# Shaping a minibinder against an HMG box

The target is an HMG box domain-containing protein from bony vertebrates (Euteleostomi), or possibly just one domain of it. The binding site spreads across its helices and the extended segment near its N-terminus, mixing aromatic side chains with many lysines.

Target sequence: MMRKDVNKPKGKTFAYAFFVQTCREEHRKKNPEQSVNFAEFSKKCSERWKALSAGDKKCFEDMAKADKVRYNREIEDYVPPKGFGKRGRKRKDPNAPKRHP

The starting binder has 87 residues and three helices: DDDEEAEELIERLIDIKEEIVDTFERADNVDELRTVLRLLREFLRAVRELAKRIDDDDDGDDGIQIFLEFAIEMLKEVVKKLKKLKQ

Computed backbone of the complex, before any changes:
Amino acid sequence: MMRKDVNKPKGKTFAYAFFVQTCREEHRKKNPEQSVNFAEFSKKCSERWKALSAGDKKCFEDMAKADKVRYNREIEDYVPPKGFGKRGRKRKDPNAPKRHP
Amino acid sequence: DDDEEAEELIERLIDIKEEIVDTFERADNVDELRTVLRLLREFLRAVRELAKRIDDDDDGDDGIQIFLEFAIEMLKEVVKKLKKLKQ
């Protein structure tokens, strides 16, 4: 039985995810009456993402950067409940013993 | 580092997603649909790796969910096509 900690901060949202939200809103406005063919929608979102100019991508990259700041701030204040924790979270350790920054 | 690896995973997921859709649209038999399922399994493995990099425990709203929703909907479409082929 899995236990969710409601106080744990939401994970980081990346630039493509912010872009997909834009695609959903545009599609919903154009097609308010129908459900979406999700596979076709998803593929078109991917194609549009790859075709974006660097300037347009930067807008979404800035959103992701701001969300990373939000995440880092919130995770710093987060204290997991006792007995409820992440486990098995060794970072890859290529040769050794490097644990400090 | 983790941010660079996450970006690489996202680009891989986008590419695999396009391959899944292309393969599914062309699929006309059970073996071609099995290929779609294999690609979906690879896709979900990469999604799990991305979730680790962004610290998402499956309760995130927008991050990982865009890829999970795609996989779920594609599985539904594969099942529908398999049922038609059994007719």
């Amino acid at each position: 039985m899995m236990r969710k900690d409601v106080n744990k901060p939401k994970g980081k949202t990346f630039a493509y995810a912010f872009f997909v939200q834009t695609c959903r809103e545009e599609h919903r406005k154009k097609n308010p009456e129908q459900s979406v063919n999700f596979a076709e929608f998803s593929k078109k979102c991917s194609e549009r993402w790859k075709a974006l100019s660097a300037g347009d991508k930067k807008c979404f990259e800035d959103m992701a950067k701001a969300d990373k700041v939000r995440y880092n701030r919130e995770i710093e204040d987060y204290v997991p409940p006792k007995g409820f924790g992440k486990r098995g979270r060794k970072r890859k350790d290529p040769n050794a013993p490097k644990r400090h920054p | 580092d983790d941010d660079e690896e996450a970006e690489e995973l996202i680009e891989r997921l986008i590419d695999i997603k396009e391959e899944i859709v292309d393969t599914f649209e062309r699929a006309d038999n059970v073996d071609e649909l099995r290929t779609v399922l294999r690609l979906l399994r690879e896709f979900l493995r990469a999604v799990r790796e991305l979730a680790k990099r962004i610290d998402d425990d499956d309760d995130g709203d927008d991050g990982i969910q865009i890829f999970l929703e795609f996989a779920i909907e594609m599985l539904k479409e594969v099942v529908k096509k398999l049922k038609k082929l059994k007719q």

Nothing here comes from experiment: all structures and binding effects are computed predictions. Each mutant is compared with its parent, the best design so far, and its edits carry forward only if it becomes the new parent.

## 1. F67Y, F70Y, M74L

Q: What do two tyrosines and a leucine do in binder helix 3?

A: They are predicted to destabilize the complex. Tyr67 keeps target Tyr16 but loses Phe14, Tyr70 keeps target Ser42 but loses Phe38, and Leu74 leaves target Ala39. The added hydroxyls may suit these aromatic patches poorly, though no edit is isolated.

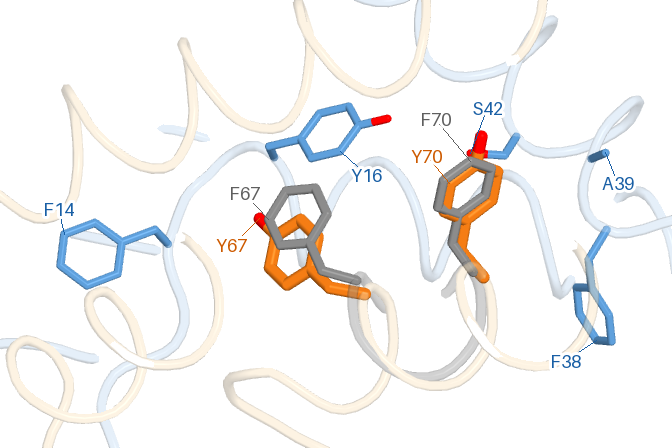
F70Y and F67Y, with old side chains gray and new ones orange, near target Phe14, Tyr16, Phe38 and Ser42 in blue. Here and below, any dashes link polar atoms that lie close in one sampled model; the text follows the consensus of the predictions, so the two can differ.

## 2. F70I

Q: How does isoleucine compare with binder Phe70?

A: It is predicted to destabilize the complex greatly. Ile70 still meets target Phe38 but not Ser42, and binder Ile66 loses target Phe14 and Tyr16. The ring's reach probably helps seat helix 3.

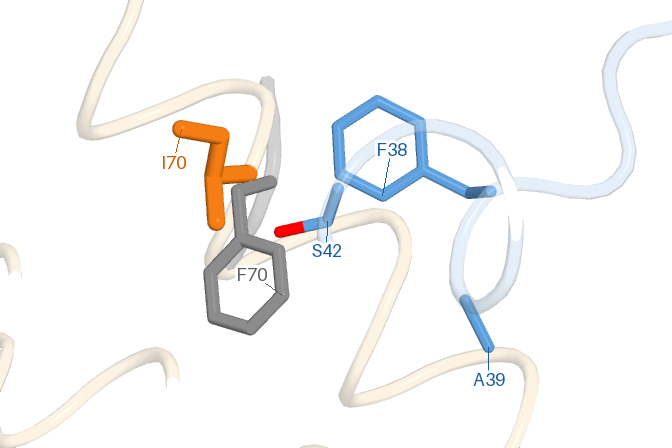
F70I beside target Phe38, Ala39 and Ser42.

## 3. I10L, D22Y, I54D

Q: What follows from editing binder helices 1 and 2 together?

A: Strong destabilization is predicted, and no reliable binding arrangement emerges. In the parent, Ile10 and Ile54 rest against target Phe14, while Asp22 pairs with target Lys43. A charge beside Phe14 could be costly, but any of the edits may contribute.

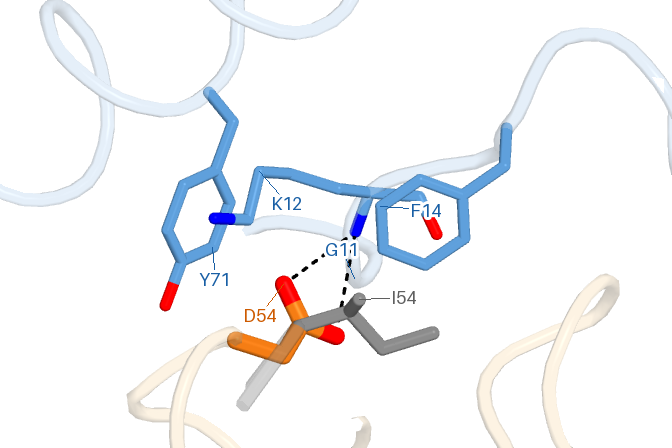
I54D near target Lys12, Phe14 and Tyr71.

## 4. E11D, I14S, E69T

Q: What if three binder side chains get shorter?

A: This mutant is predicted to destabilize the complex severely, leaving the binder's placement uncertain. The parent's Glu11 grazes target Trp49, Ile14 lies against target Tyr16, and Glu69 meets target Arg24 and Phe38. Losing nonpolar bulk at position 14 is one plausible cause.

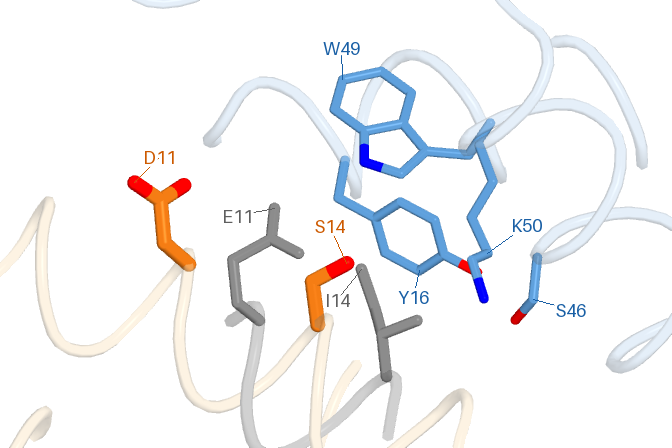
I14S and E11D near target Tyr16, Ser46, Trp49 and Lys50.

## 5. I14V, D15N, I64K

Q: How do two conservative edits fare alongside a new lysine?

A: Together they are predicted to destabilize the complex. Val14 retains target Tyr16, and position 64 still only brushes target Phe14. Asp15's salt bridge to target Lys50 becomes a hydrogen bond from Asn15, so the missing charge may matter.

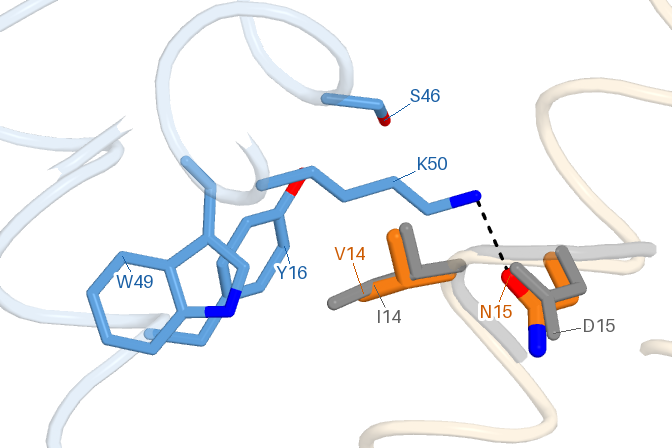
I14V and D15N beside target Tyr16 and Lys50.

## 6. E25L

Q: What does leucine do near the end of binder helix 1?

A: The prediction is a less stable complex. Both side chains only skim target Lys43. Elsewhere, binder Ile54 loses its backbone hydrogen bond to target Lys12, and Asp55 its salt bridge to target Lys8. The local contacts do not explain those distant losses.

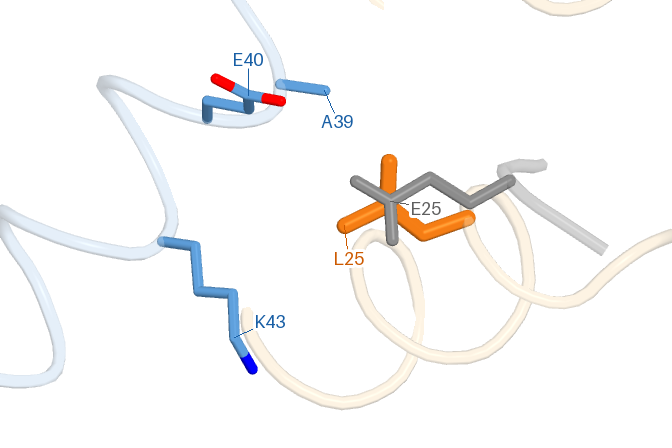
E25L near target Ala39, Glu40 and Lys43.

## 7. F67L

Q: Can leucine stand in for binder Phe67?

A: The edit is predicted to destabilize the complex sharply. Phe67 spans target Phe14 and Tyr16, whereas Leu67 reaches only Phe14. Tyrosine also holds just one partner, suggesting that phenylalanine best fits the pair.

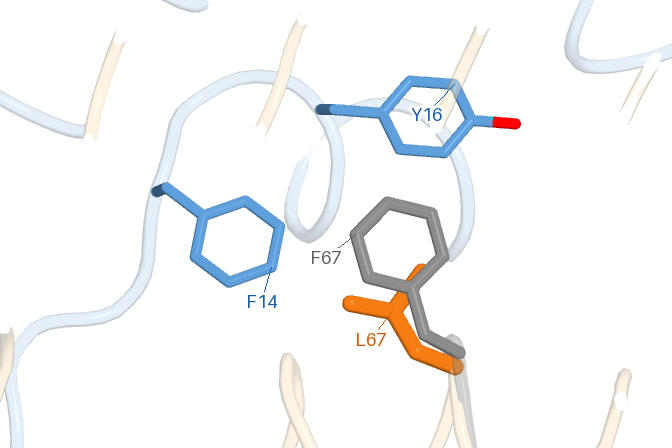
F67L with target Phe14 and Tyr16.

## 8. E18F, L50E, D57P

Q: What comes of adding a ring, an acid and a loop proline?

A: The combination is predicted to destabilize the complex. Phe18 trades a salt bridge with target Lys50 for packing against Lys43 and Glu47. Glu50 loses target Phe14, and Pro57 loses target Lys8. These losses could mask whatever the ring contributes.

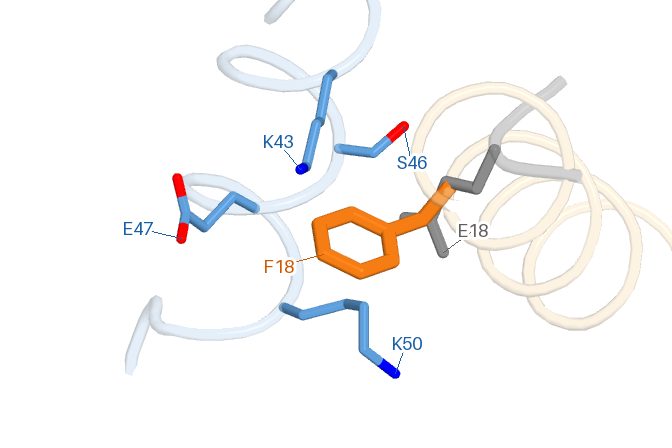
E18F among target Lys43, Ser46, Glu47 and Lys50.

## 9. I10V, K17E, E69R

Q: What about a smaller nonpolar residue and two charge reversals?

A: This mutant is predicted to stabilize the complex and becomes the parent. Val10 touches target Tyr16 as well as Phe14. Glu17 gives up hydrogen bonds to target Tyr16, Ser42 and Ser46, while Arg69 faces a like charge in target Arg24, formerly a salt-bridge partner. Better packing, or less positive charge near the target's lysines, may outweigh these costs.

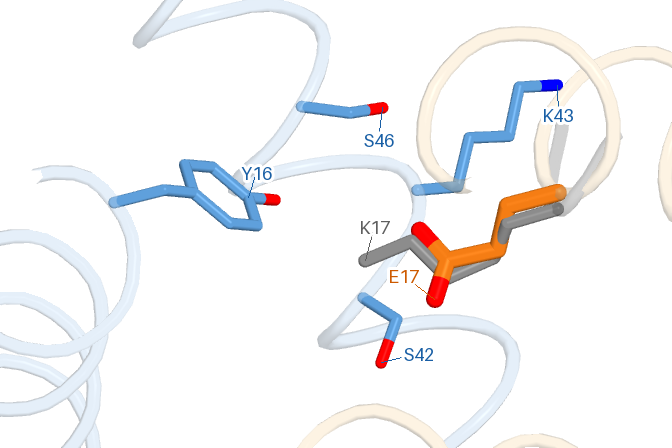
K17E near target Tyr16, Ser42, Lys43 and Ser46.

## 10. V10L

Q: How does leucine compare with the binder's new valine?

A: A large destabilization is predicted. Both touch target Phe14 and Tyr16, so contacts alone give no explanation. The site may prefer the beta-branched shape of valine and isoleucine, consistent with mutant 3.

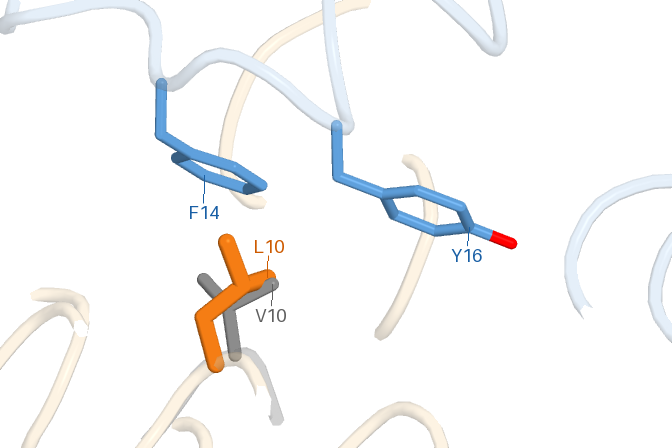
V10L beside target Phe14 and Tyr16.

## 11. D61V

Q: What if an acid in the binder's loop turns nonpolar?

A: Predicted stability hardly changes, and the parent stays. Unlike Asp61, Val61 settles against target Phe14, but binder Asp62 loses its salt bridge to target Lys10. Gains and losses may cancel.

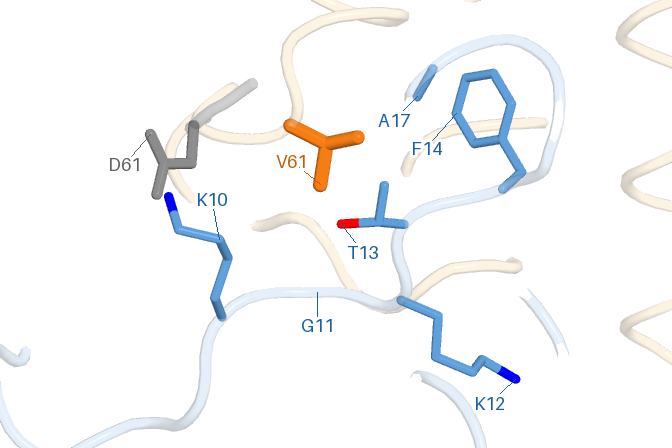
D61V near target Lys10, Thr13, Phe14 and Ala17.

## 12. L50F

Q: What happens when binder helix 2 offers target Phe14 a ring?

A: The edit is predicted to destabilize the complex strongly. Phe50 touches Phe14 as leucine does, but the binder shifts and its Phe67 loses that same partner. Crowding is a likely reason.

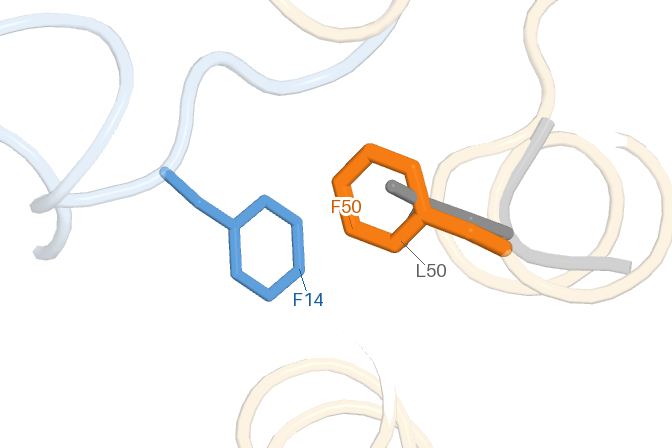
L50F beside target Phe14.

## 13. E17N, D58Y, E73R

Q: What results from replacing three binder acids?

A: The edits are predicted to stabilize the complex, giving a new parent. Asn17 turns packing against target Ser42 into a hydrogen bond. Where Glu73 scarcely reaches the target, Arg73 hydrogen-bonds to its Asn37 and touches Ala39. Tyr58 has no lasting partner, so the new hydrogen bonds seem likelier contributors.

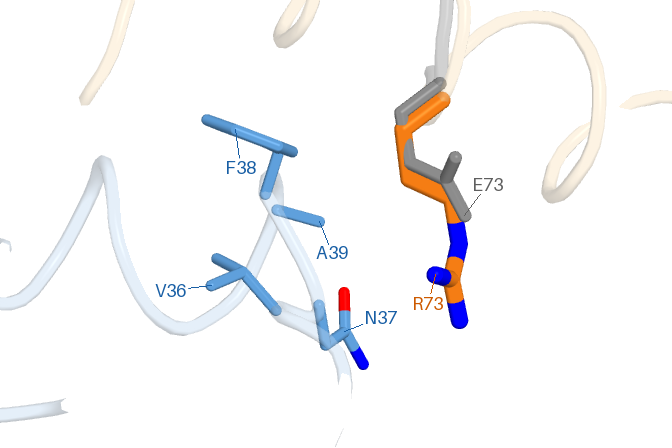
E73R near target Asn37, Phe38 and Ala39.

## 14. D22A

Q: What does trimming binder Asp22 to alanine do?

A: The complex is predicted to be about as stable, so the parent remains. The salt bridge to target Lys43 disappears, suggesting it adds little, as is common for ion pairs exposed to water.

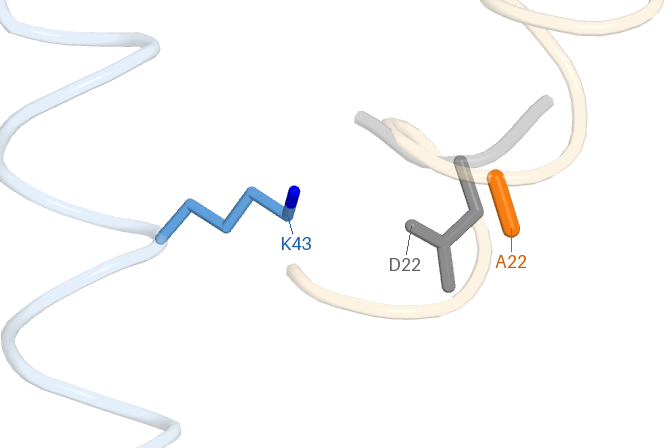
D22A beside target Lys43.

## 15. D3E, E18M, D57E

Q: How do two longer acids and a methionine fare?

A: They leave predicted stability essentially unchanged and are not kept. Glu3 holds target Lys68 but loses Lys12, and Glu57 preserves the pairing with target Lys8. Met18 gives up polar bonds to target Ser46 and Lys50 but extends its packing to Glu47, perhaps compensating.

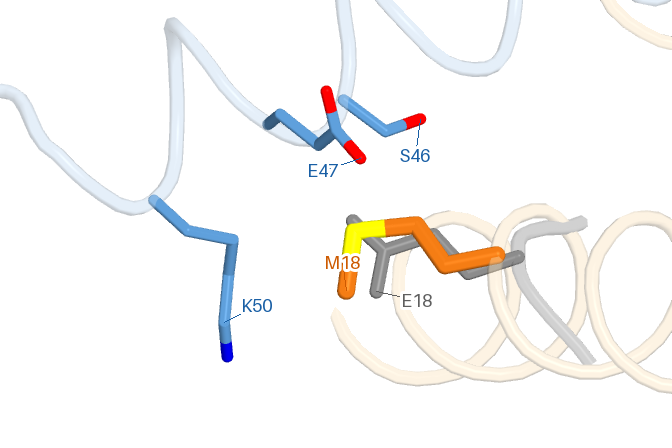
E18M with target Ser46, Glu47 and Lys50.

## 16. E18L

Q: What does leucine alone do at binder position 18?

A: It is predicted to stabilize the complex and is kept. Glu18's hydrogen bond to target Ser46 and salt bridge to Lys50 give way to packing across Lys43, Ser46, Glu47 and Lys50. The carbon stems of those charged residues probably form a nonpolar bed for leucine.

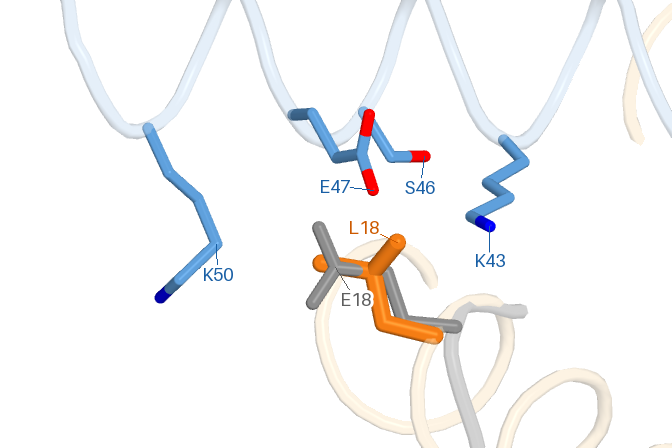
E18L among target Lys43, Ser46, Glu47 and Lys50.

## What this target wants

The best design is mutant 16, carrying I10V, K17N, E18L, D58Y, E69R and E73R relative to the start. Its complex is predicted to be far more stable, with a confidently modelled interface.

Final sequence: DDDEEAEELVERLIDINLEIVDTFERADNVDELRTVLRLLREFLRAVRELAKRIDDDYDGDDGIQIFLRFAIRMLKEVVKKLKKLKQ

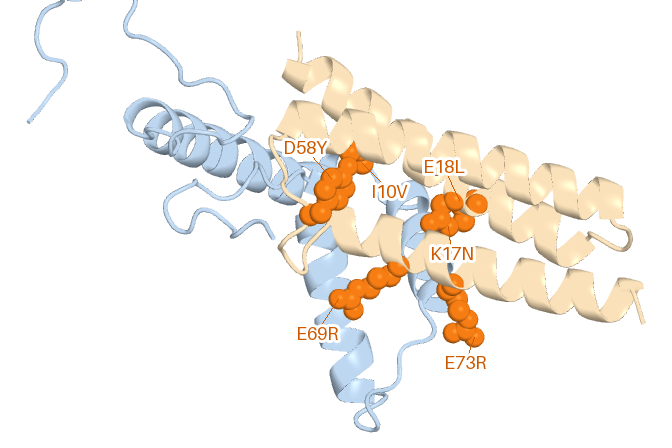
The final complex, with the target pale blue, the binder pale orange and side chains that differ from the start as orange spheres.

The predictions favor a closely fitted nonpolar cluster around target Phe14 and Tyr16, built from binder Val10, Ile14, Leu50, Ile54 and Phe67. Along the target helix running from Ala39 to Lys50, they favor phenylalanine at binder position 70 and leucine at 18.

Around this core, the favored design has hydrogen-bonding side chains at binder positions 17 and 73, and acids at 3, 15, 55, 57 and 59 facing target lysines, though none of these is tested alone. Binder Asp22 appears dispensable.

The predictions argue against leucine at binder positions 10, 25 or 67, isoleucine at 70 and phenylalanine at 50. Hydrophobicity alone seems insufficient here: each side chain also needs a shape that fits its place.